The starting design is a 116-residue nanobody directed at a nucleotidyl transferase of the AbiEii/AbiGii toxin family from Bacillota. It sits against a mostly helical surface, using all three CDR loops. Every structure here is computed, and every outcome is a prediction from a modelled interface, not a measurement.

Target sequence: MKVQSIERTLADKIFAICDYYLQDNITRHSRHLYDIYKLLPLVPLDDTFKNLILEVRNIRATSPICPSANPNISISKLLRQIVEKQSYKTDYDTLTIGLLDEKIPYNTAITALLEIIKSNIFE

Starting nanobody: QVQLQESGGGLVQPGGSLRLSCAASGDVFDIYGIGWYRQSPGKQRELVATITSSGSAEHVYSVKGRFTISRENAKNAWYLQMNSLKPEDTGVYYCHAVLYTSPDSWGQGTQVTVSS

In silico complex, binder last:
């Protein structure tokens, strides 16, 4: 069994939250938002991570279930839409929050997506 | 950039009330949300409540039912209504802005003292 790096895990979860949003398949997937919030402080958002994102995107683009990997799709725009529409809030408040050891409220967890947008890592 | 100024702190007896205000200036349309944090002596700064620009409010368990965060759009101002104050609510209260495109902003803080 291969242990995936925290950088790769973060990248995969960012694409996943966008994929579920595009597919209107939110239910039971808001835990990715919490996971992104917890992982983000551990990963430098630098050129090395940007290169990993490009690699992950290329791998995911070969899959028909990964629409956010399409190079014509703006990840930053999708993240902004998720934040503004609060697409994961109901699922988070009803399902995810009850699974957490540390009860991180939705308004706090969602700020991780804003930090990713501000980093320009997907530009 | 956004500049934040808190006001409304003071000395109050247990069971009393205070209303904190946070006034924002600058690029106020960049504000995603506002939070109130507090720092008690010898402790780390902790979240108290948040409200987004869409009006979605959240409060931590220890203040739920006693504190209410609110927003006044016309004045670029946010409030923390604090009722049924307890000595453990004593601390410096900070207004915090999360922005869409710029780094977060903090106010200078306002002292709240609940004396028994």
């Amino acid at each position: 069994m291969k242990v995936q790096s925290i950088e790769r895990t973060l990248a995969d979860k960012i694409f996943a939250i966008c994929d579920y949003y595009l597919q209107d398949n939110i239910t039971r997937h808001s835990r990715h938002l919490y996971d992104i919030y917890k992982l983000l402080p551990l990963v430098p958002l630098d050129d090395t991570f940007k290169n990993l994102i490009l690699e992950v995107r290329n791998i995911r683009a070969t899959s028909p279930i990964c629409p956010s990997a399409n190079p014509n799709i703006s990840i930053s725009k999708l993240l902004r839409q998720i934040v503004e529409k609060q697409s994961y809030k109901t699922d988070y408040d009803t399902l995810t929050i009850g699974l957490l050891d540390e009860k991180i409220p939705y308004n706090t967890a969602i700020t991780a997506l804003l930090e990713i947008i501000k980093s320009n890592i997907f530009e | 950039q956004v500049q934040l100024q808190e006001s409304g702190g003071g000395l109050v007896q247990p069971g009393g009330s205070l209303r904190l205000s946070c006034a924002a200036s600058g690029d106020v349309f960049d504000i995603y949300g506002i939070g109130w944090y507090r720092q008690s002596p010898g402790k780390q700064r902790e979240l108290v409540a948040t409200i987004t620009s869409s009006g979605s409010a959240e409060h931590v368990y220890s203040v739920k039912g006693r504190f209410t965060i609110s927003r006044e759009n016309a004045k670029n101002a946010w409030y923390l209504q604090m009722n049924s104050l307890k000595p453990e609510d004593t601390g410096v209260y900070y207004c915090h802005a999360v922005l869409y495109t710029s780094p977060d902003s903090w106010g200078q803080g306002t002292q709240v003292t609940v004396s028994s």

Numbering runs sequentially along each chain and follows no antibody scheme. In CDR1, Y32 rests on the target's V83, I110 and L114. In CDR2, T50, S56 and E58 converge on the target's N107, while S54 reaches its Q86 and E58 its K89. In CDR3, V98 lies against the target's T111, Y100 against its R80, E84 and L114, and L99, S102 and D104 engage its K118. The starting design serves as the first lead.

## Mutant 1: position 54

The first replacement is S to Q at position 54, where serine hydrogen-bonds to the target's Q86. The predicted verdict is an improved binder, which becomes the current lead. Glutamine keeps that bond and adds one to the backbone of the target's E84, probably through its longer reach.

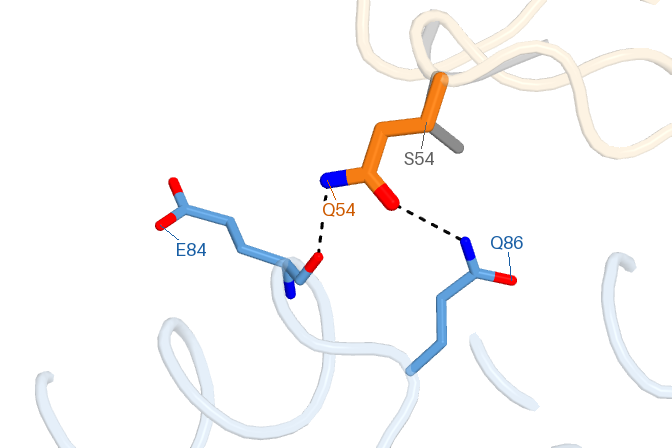
S to Q at position 54 beside the target's E84 and Q86, with the old side chain gray, the new one orange and target residues blue. Each close-up shows one of several predicted models, with close polar atoms joined by dashes; the text follows the consensus of the predictions, so the two can differ.

## Mutant 2: positions 56 and 102

This mutant combines S to Q at position 56 with S to E at position 102. The serines make backbone hydrogen bonds with the target's N107 and K118, respectively. The pair is expected to weaken the complex greatly and is dropped. The model finds no reliable placement for the nanobody, and neither replacement can be blamed individually.

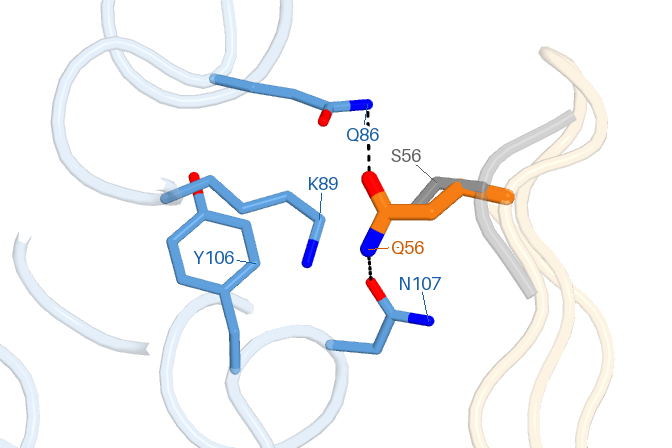
S to Q at position 56, with the target's Q86, K89, Y106 and N107.

## Mutant 3: position 99

L to I at position 99 alters a CDR3 residue whose backbone bonds to the target's K118. It yields a far looser predicted binder than the current lead. No dependable binding mode emerges. Isoleucine branches next to the backbone and may distort the loop, though no contacts are available to confirm this.

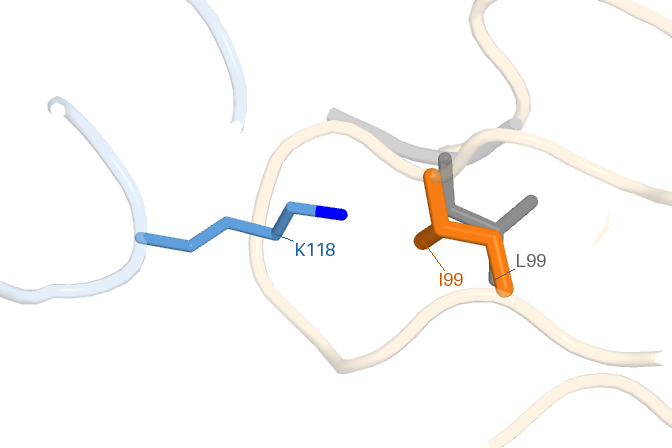
L to I at position 99, with the target's K118.

## Mutant 4: positions 32 and 102

Y to M at position 32 accompanies S to D at position 102. The tyrosine covers the target's V83, I110 and L114, and the serine backbone binds its K118. The prediction is a severely impaired binder, and the lead stands. The docking is too uncertain to interpret. Losing the ring could matter, but this is also the second unfavorable pair with an acid at position 102.

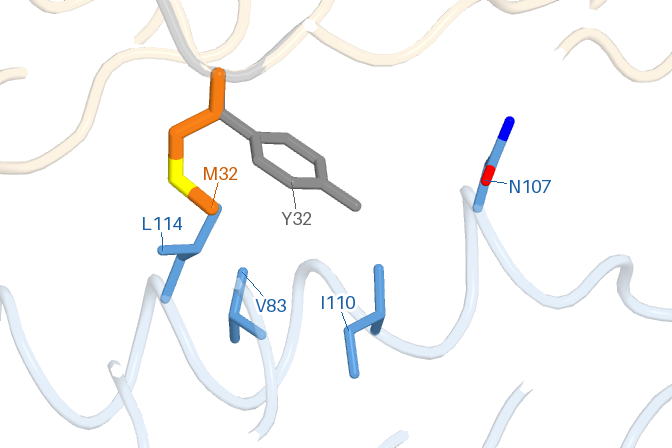
Y to M at position 32, laid onto the lead's pose, with the target's V83, N107, I110 and L114.

## Mutant 5: position 104

D to N at position 104 replaces an aspartate that forms a salt bridge with the target's K118 but lies near its acidic E115. The change is expected to strengthen the complex and is carried forward. Asparagine hydrogen-bonds to both residues. Removing the repulsion apparently outweighs giving up the salt bridge.

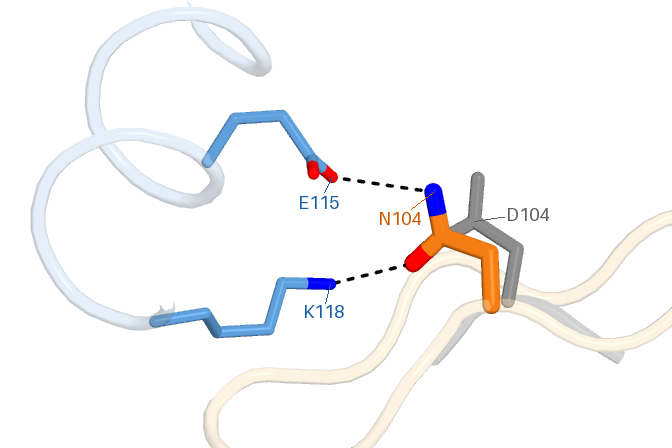
D to N at position 104, with the target's E115 and K118.

## Mutant 6: position 101

T to N at position 101 changes a residue that only grazes the target's R80 and K118. It yields a binder predicted to match the current lead and is not kept. Asparagine gains a hydrogen bond to R80, but the binder's Y100 loses its packing against the target's R80 and L114, which may cancel the benefit.

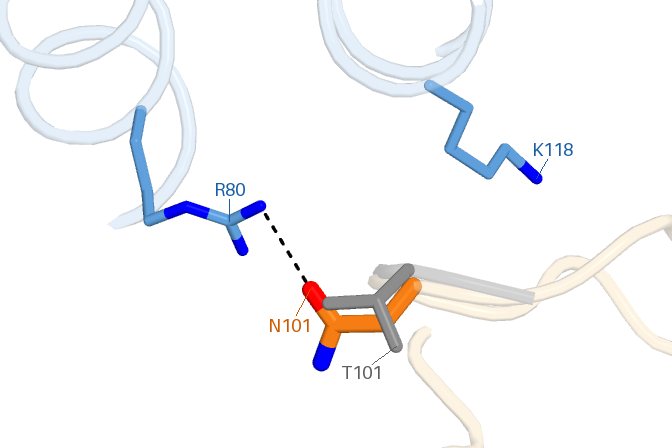
T to N at position 101, with the target's R80 and K118.

## Mutant 7: position 58

E to D at position 58 shortens a glutamate that pairs with the target's K89, sits near its D93, and bonds to and packs against its N107. The computed verdict is an impaired binder, so glutamate stays. Aspartate keeps one bond to N107 and touches the target's P105, but loses the salt bridge and the bond to N107's backbone. Neighboring contacts also rearrange, suggesting that the shorter acid cannot span the same site.

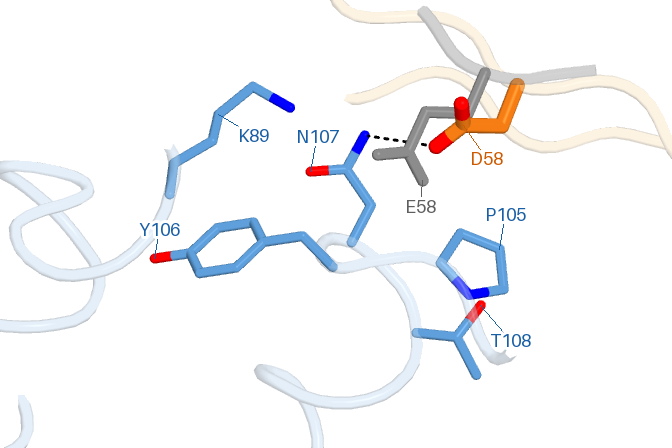
E to D at position 58, with the target's K89, P105, Y106, N107 and T108.

## Mutant 8: position 50

T to N at position 50 replaces a threonine hydrogen-bonded to the target's N107. A stronger complex is expected, and the mutant becomes the current lead. Asparagine bonds to both N107 and the adjacent T108 and packs against N107, while the binder's E58 gains contacts with the target's P105 and Y106. An amide, able to donate and accept hydrogen bonds, seems well matched to this polar patch.

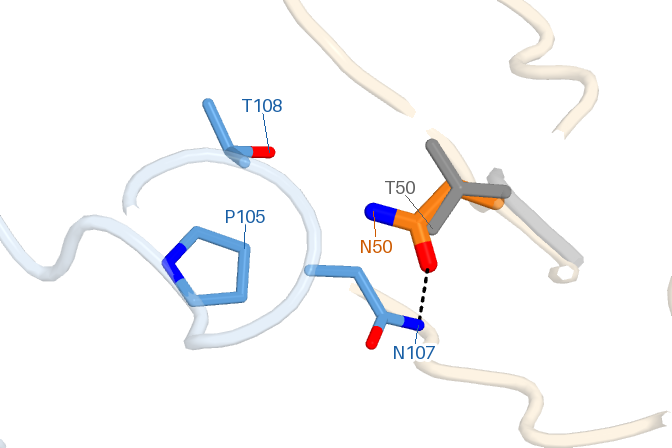
T to N at position 50, with the target's P105, N107 and T108.

## Mutant 9: positions 33 and 100

G to L at position 33 comes with Y to R at position 100. The glycine has no stable contact, and the tyrosine lies against the target's R80 and L114. Together they yield a tighter predicted binder, and both are retained. Leucine packs against the target's N107, arginine forms a salt bridge with its E84, and the binder's Y32 gains a bond to the target's V83 backbone. Filling a gap and pairing charges may both help, but their shares cannot be separated.

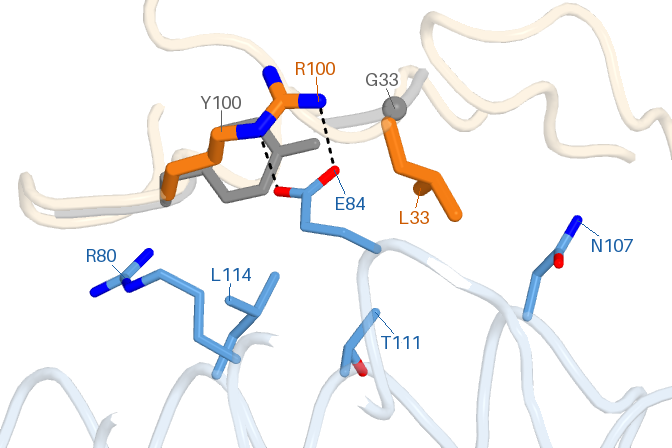
G to L at position 33 and Y to R at position 100, with the target's R80, E84, N107, T111 and L114.

## Mutant 10: position 100

R to K at position 100 exchanges the residue paired with the target's E84 for another base. The result is predicted to be an impaired binder, and arginine remains. Lysine makes no bridge to E84 and only brushes the target's R80, L114 and K118; the binder's E58 also loses its bridge to the target's K89. Arginine's reach and broad charged group probably matter beyond charge alone.

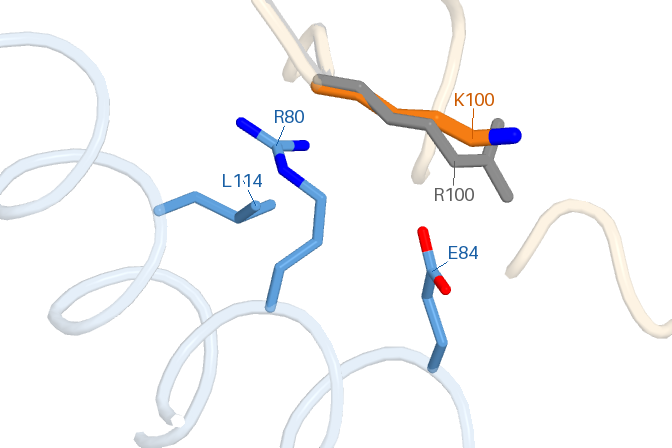
R to K at position 100, with the target's R80, E84 and L114.

## Mutant 11: positions 33 and 104

L to F at position 33 is paired with N to A at position 104. The leucine touches the target's N107, and the asparagine bonds to its K118. These replacements are expected to weaken the complex substantially and are discarded. Phenylalanine contacts the target's N107 and T111, while alanine makes no lasting contact. The lost hydrogen bond, crowding by the ring, or both could be responsible.

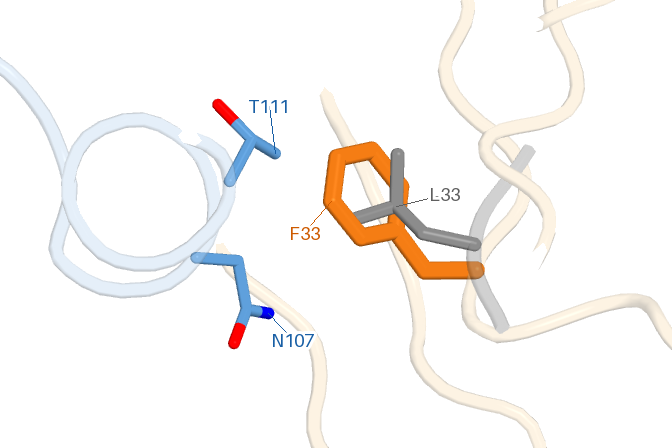
L to F at position 33, with the target's N107 and T111.

## Mutant 12: position 32

Y to H at position 32 replaces the ring covering the target's V83, I110 and L114, which here also bonds to its Q86 and V83 backbone. This yields a much looser predicted binder, and the lead is unchanged. The nanobody shifts, histidine holds no steady contact, and the binder's R100 loses its bridge to the target's E84. A smaller, more polar ring seems unable to anchor this hydrophobic patch.

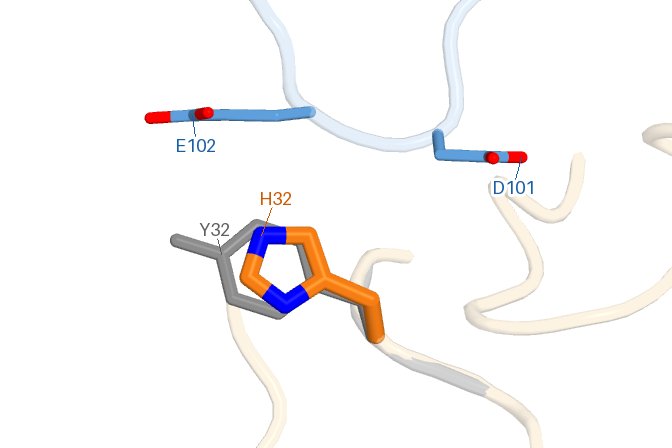
Y to H at position 32, with the earlier binder laid onto the new pose and the target's D101 and E102 drawn.

## Mutant 13: position 98

V to T at position 98 introduces a hydroxyl where valine meets the target's T111. The modelled verdict is an equivalent binder, and valine is kept. Threonine preserves the packing, probably because its shape is similar, although the binder's Y32 loses its bond to the target's V83 backbone.

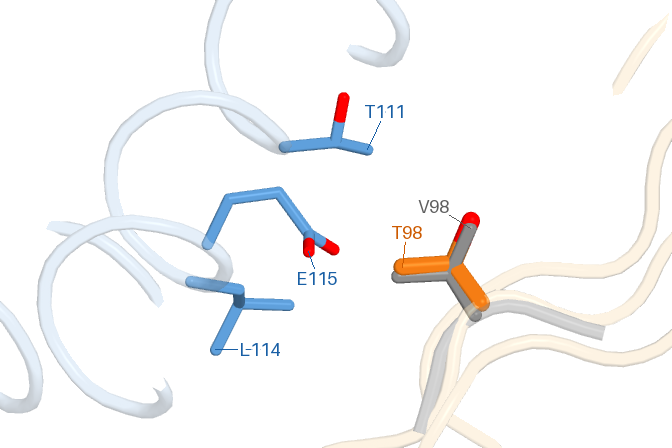
V to T at position 98, with the target's T111, L114 and E115.

## Mutant 14: positions 50 and 99

This mutant carries N to Y at position 50 and L to Y at position 99. The asparagine binds the target's N107 and T108, and the leucine backbone binds its K118. A much weaker complex is expected, so neither is adopted. No credible pose is found. Either bulky ring might disrupt the fit, but the cause is unresolved.

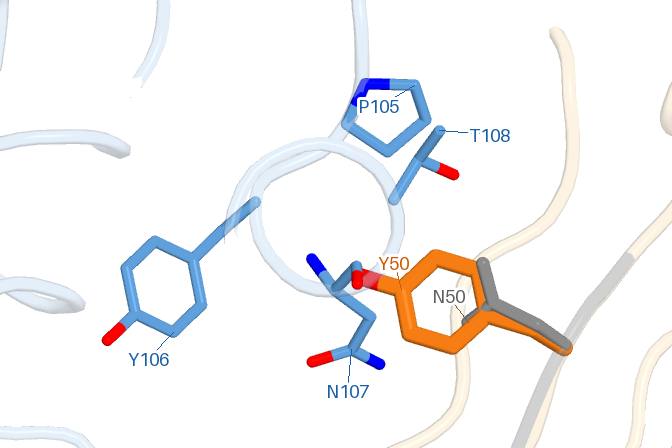
N to Y at position 50, laid onto the lead's pose, with the target's P105, Y106, N107 and T108.

## Mutant 15: position 102

S to I at position 102 changes a residue that binds the target's K118 through its backbone. It yields a binder computed to be on par with the current lead, which stays. The bond persists with isoleucine, suggesting that the serine hydroxyl is dispensable.

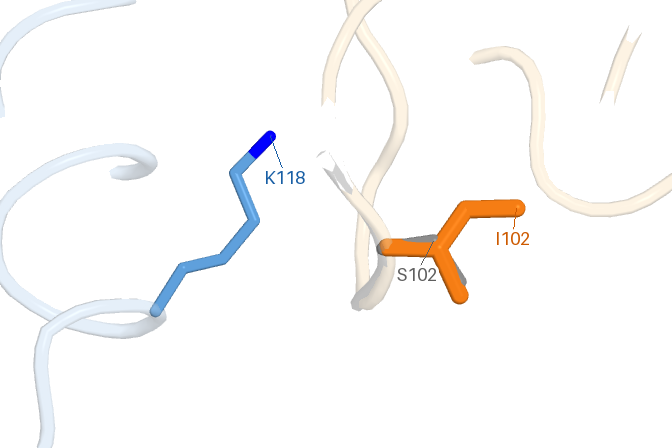
S to I at position 102, with the target's K118.

## Mutant 16: positions 52 and 101

T to N at position 52 is combined with T to D at position 101. The first threonine lightly touches the target's Q86 and N107, the second its R80 and K118. The prediction is an improved binder, which becomes the current lead. Asparagine bonds to Q86 and N107, aspartate forms a salt bridge with R80, and the binder's Q54 regains its bond to Q86. Both marginal positions now have complementary partners, a likely source of the gain, though neither replacement is tested alone.

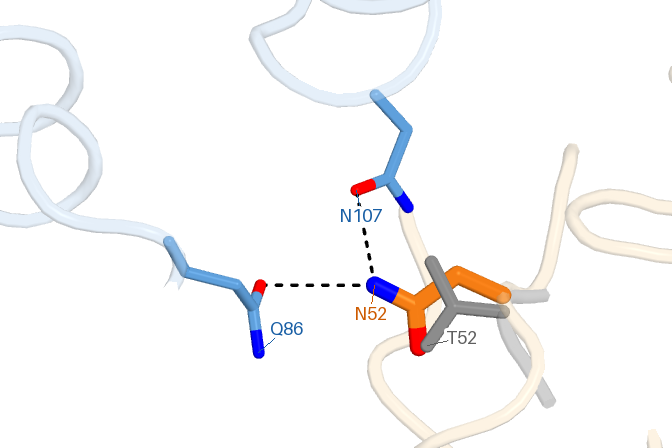
T to N at position 52, with the target's Q86 and N107.

## Mutant 17: position 32

Y to I at position 32 puts an aliphatic side chain in place of the ring on the target's V83, I110 and L114. It is expected to weaken the complex and is not retained. Isoleucine reaches only L114, and the binder's R100 now lies near the target's like-charged R80. Hydrophobicity appears insufficient without tyrosine's breadth.

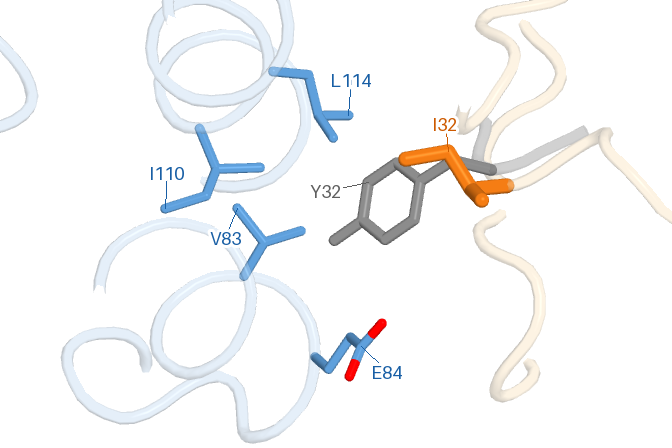
Y to I at position 32, with the target's V83, E84, I110 and L114.

## Mutant 18: position 102

S to M at position 102 lengthens the residue whose backbone binds the target's K118. The predicted affinity is about that of the current lead, and serine stays. The backbone bond again survives, so the side chain probably contributes little. The acids tried here came with other replacements, leaving their own effect unknown.

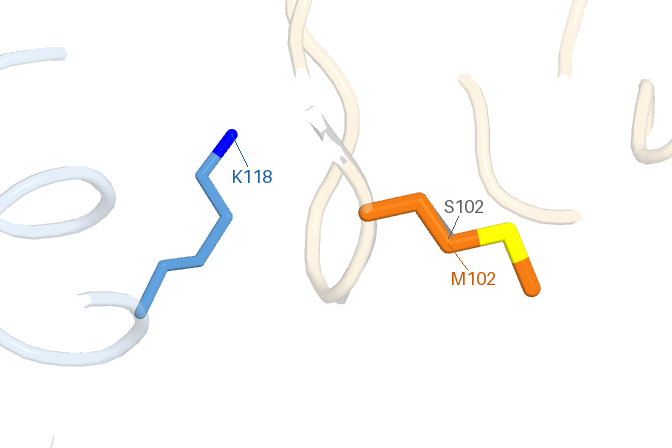
S to M at position 102, with the target's K118.

## Mutant 19: position 54

Q to N at position 54 shortens a side chain that bonds to the target's Q86 and E84 backbone. The computed verdict is an equivalent binder, and glutamine is kept. Asparagine scarcely reaches either residue, while the binder's N52 gains packing against the target's N107. The contacts do not fully explain why the lost bonds cost so little.

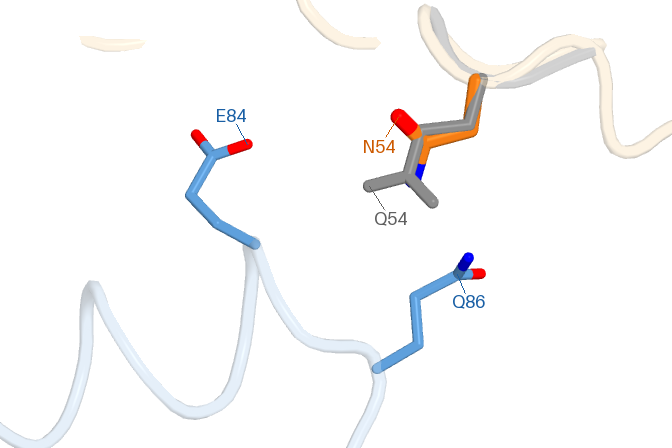
Q to N at position 54, with the target's E84 and Q86.

## The resulting design and what the target favors

The best design overall is mutant 16, predicted to bind far better than the start, with a confidently modelled interface. It carries L33, N50, N52, Q54, R100, D101 and N104.

Final sequence: QVQLQESGGGLVQPGGSLRLSCAASGDVFDIYLIGWYRQSPGKQRELVANINSQGSAEHVYSVKGRFTISRENAKNAWYLQMNSLKPEDTGVYYCHAVLRDSPNSWGQGTQVTVSS

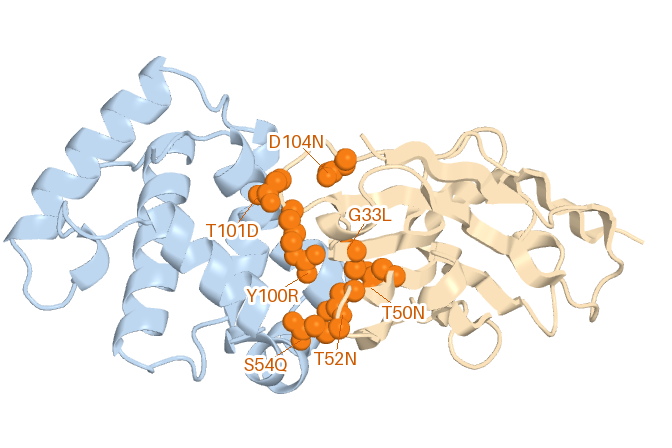
The final complex, with the target pale blue, the binder pale orange and side chains that differ from the start as orange spheres.

The predictions favor tyrosine at binder position 32, covering the target's V83, I110 and L114. Around the target's Q86, N107 and T108, they favor amides at binder positions 50, 52 and 54, supported by leucine at 33 and glutamate at 58. In CDR3, they favor arginine at 100 facing the target's E84, aspartate at 101 facing its R80, and neutral asparagine at 104 between its E115 and K118. The evidence for L33, N52 and D101 comes from paired replacements.

Binder position 98 tolerates threonine, position 54 asparagine, and position 102 isoleucine or methionine, without predicted gain. The predictions argue against histidine or isoleucine at 32, a shorter acid at 58, isoleucine at 99, lysine at 100 and aspartate at 104. On this surface, even conservative replacements can be costly, so reach and shape deserve as much attention as charge.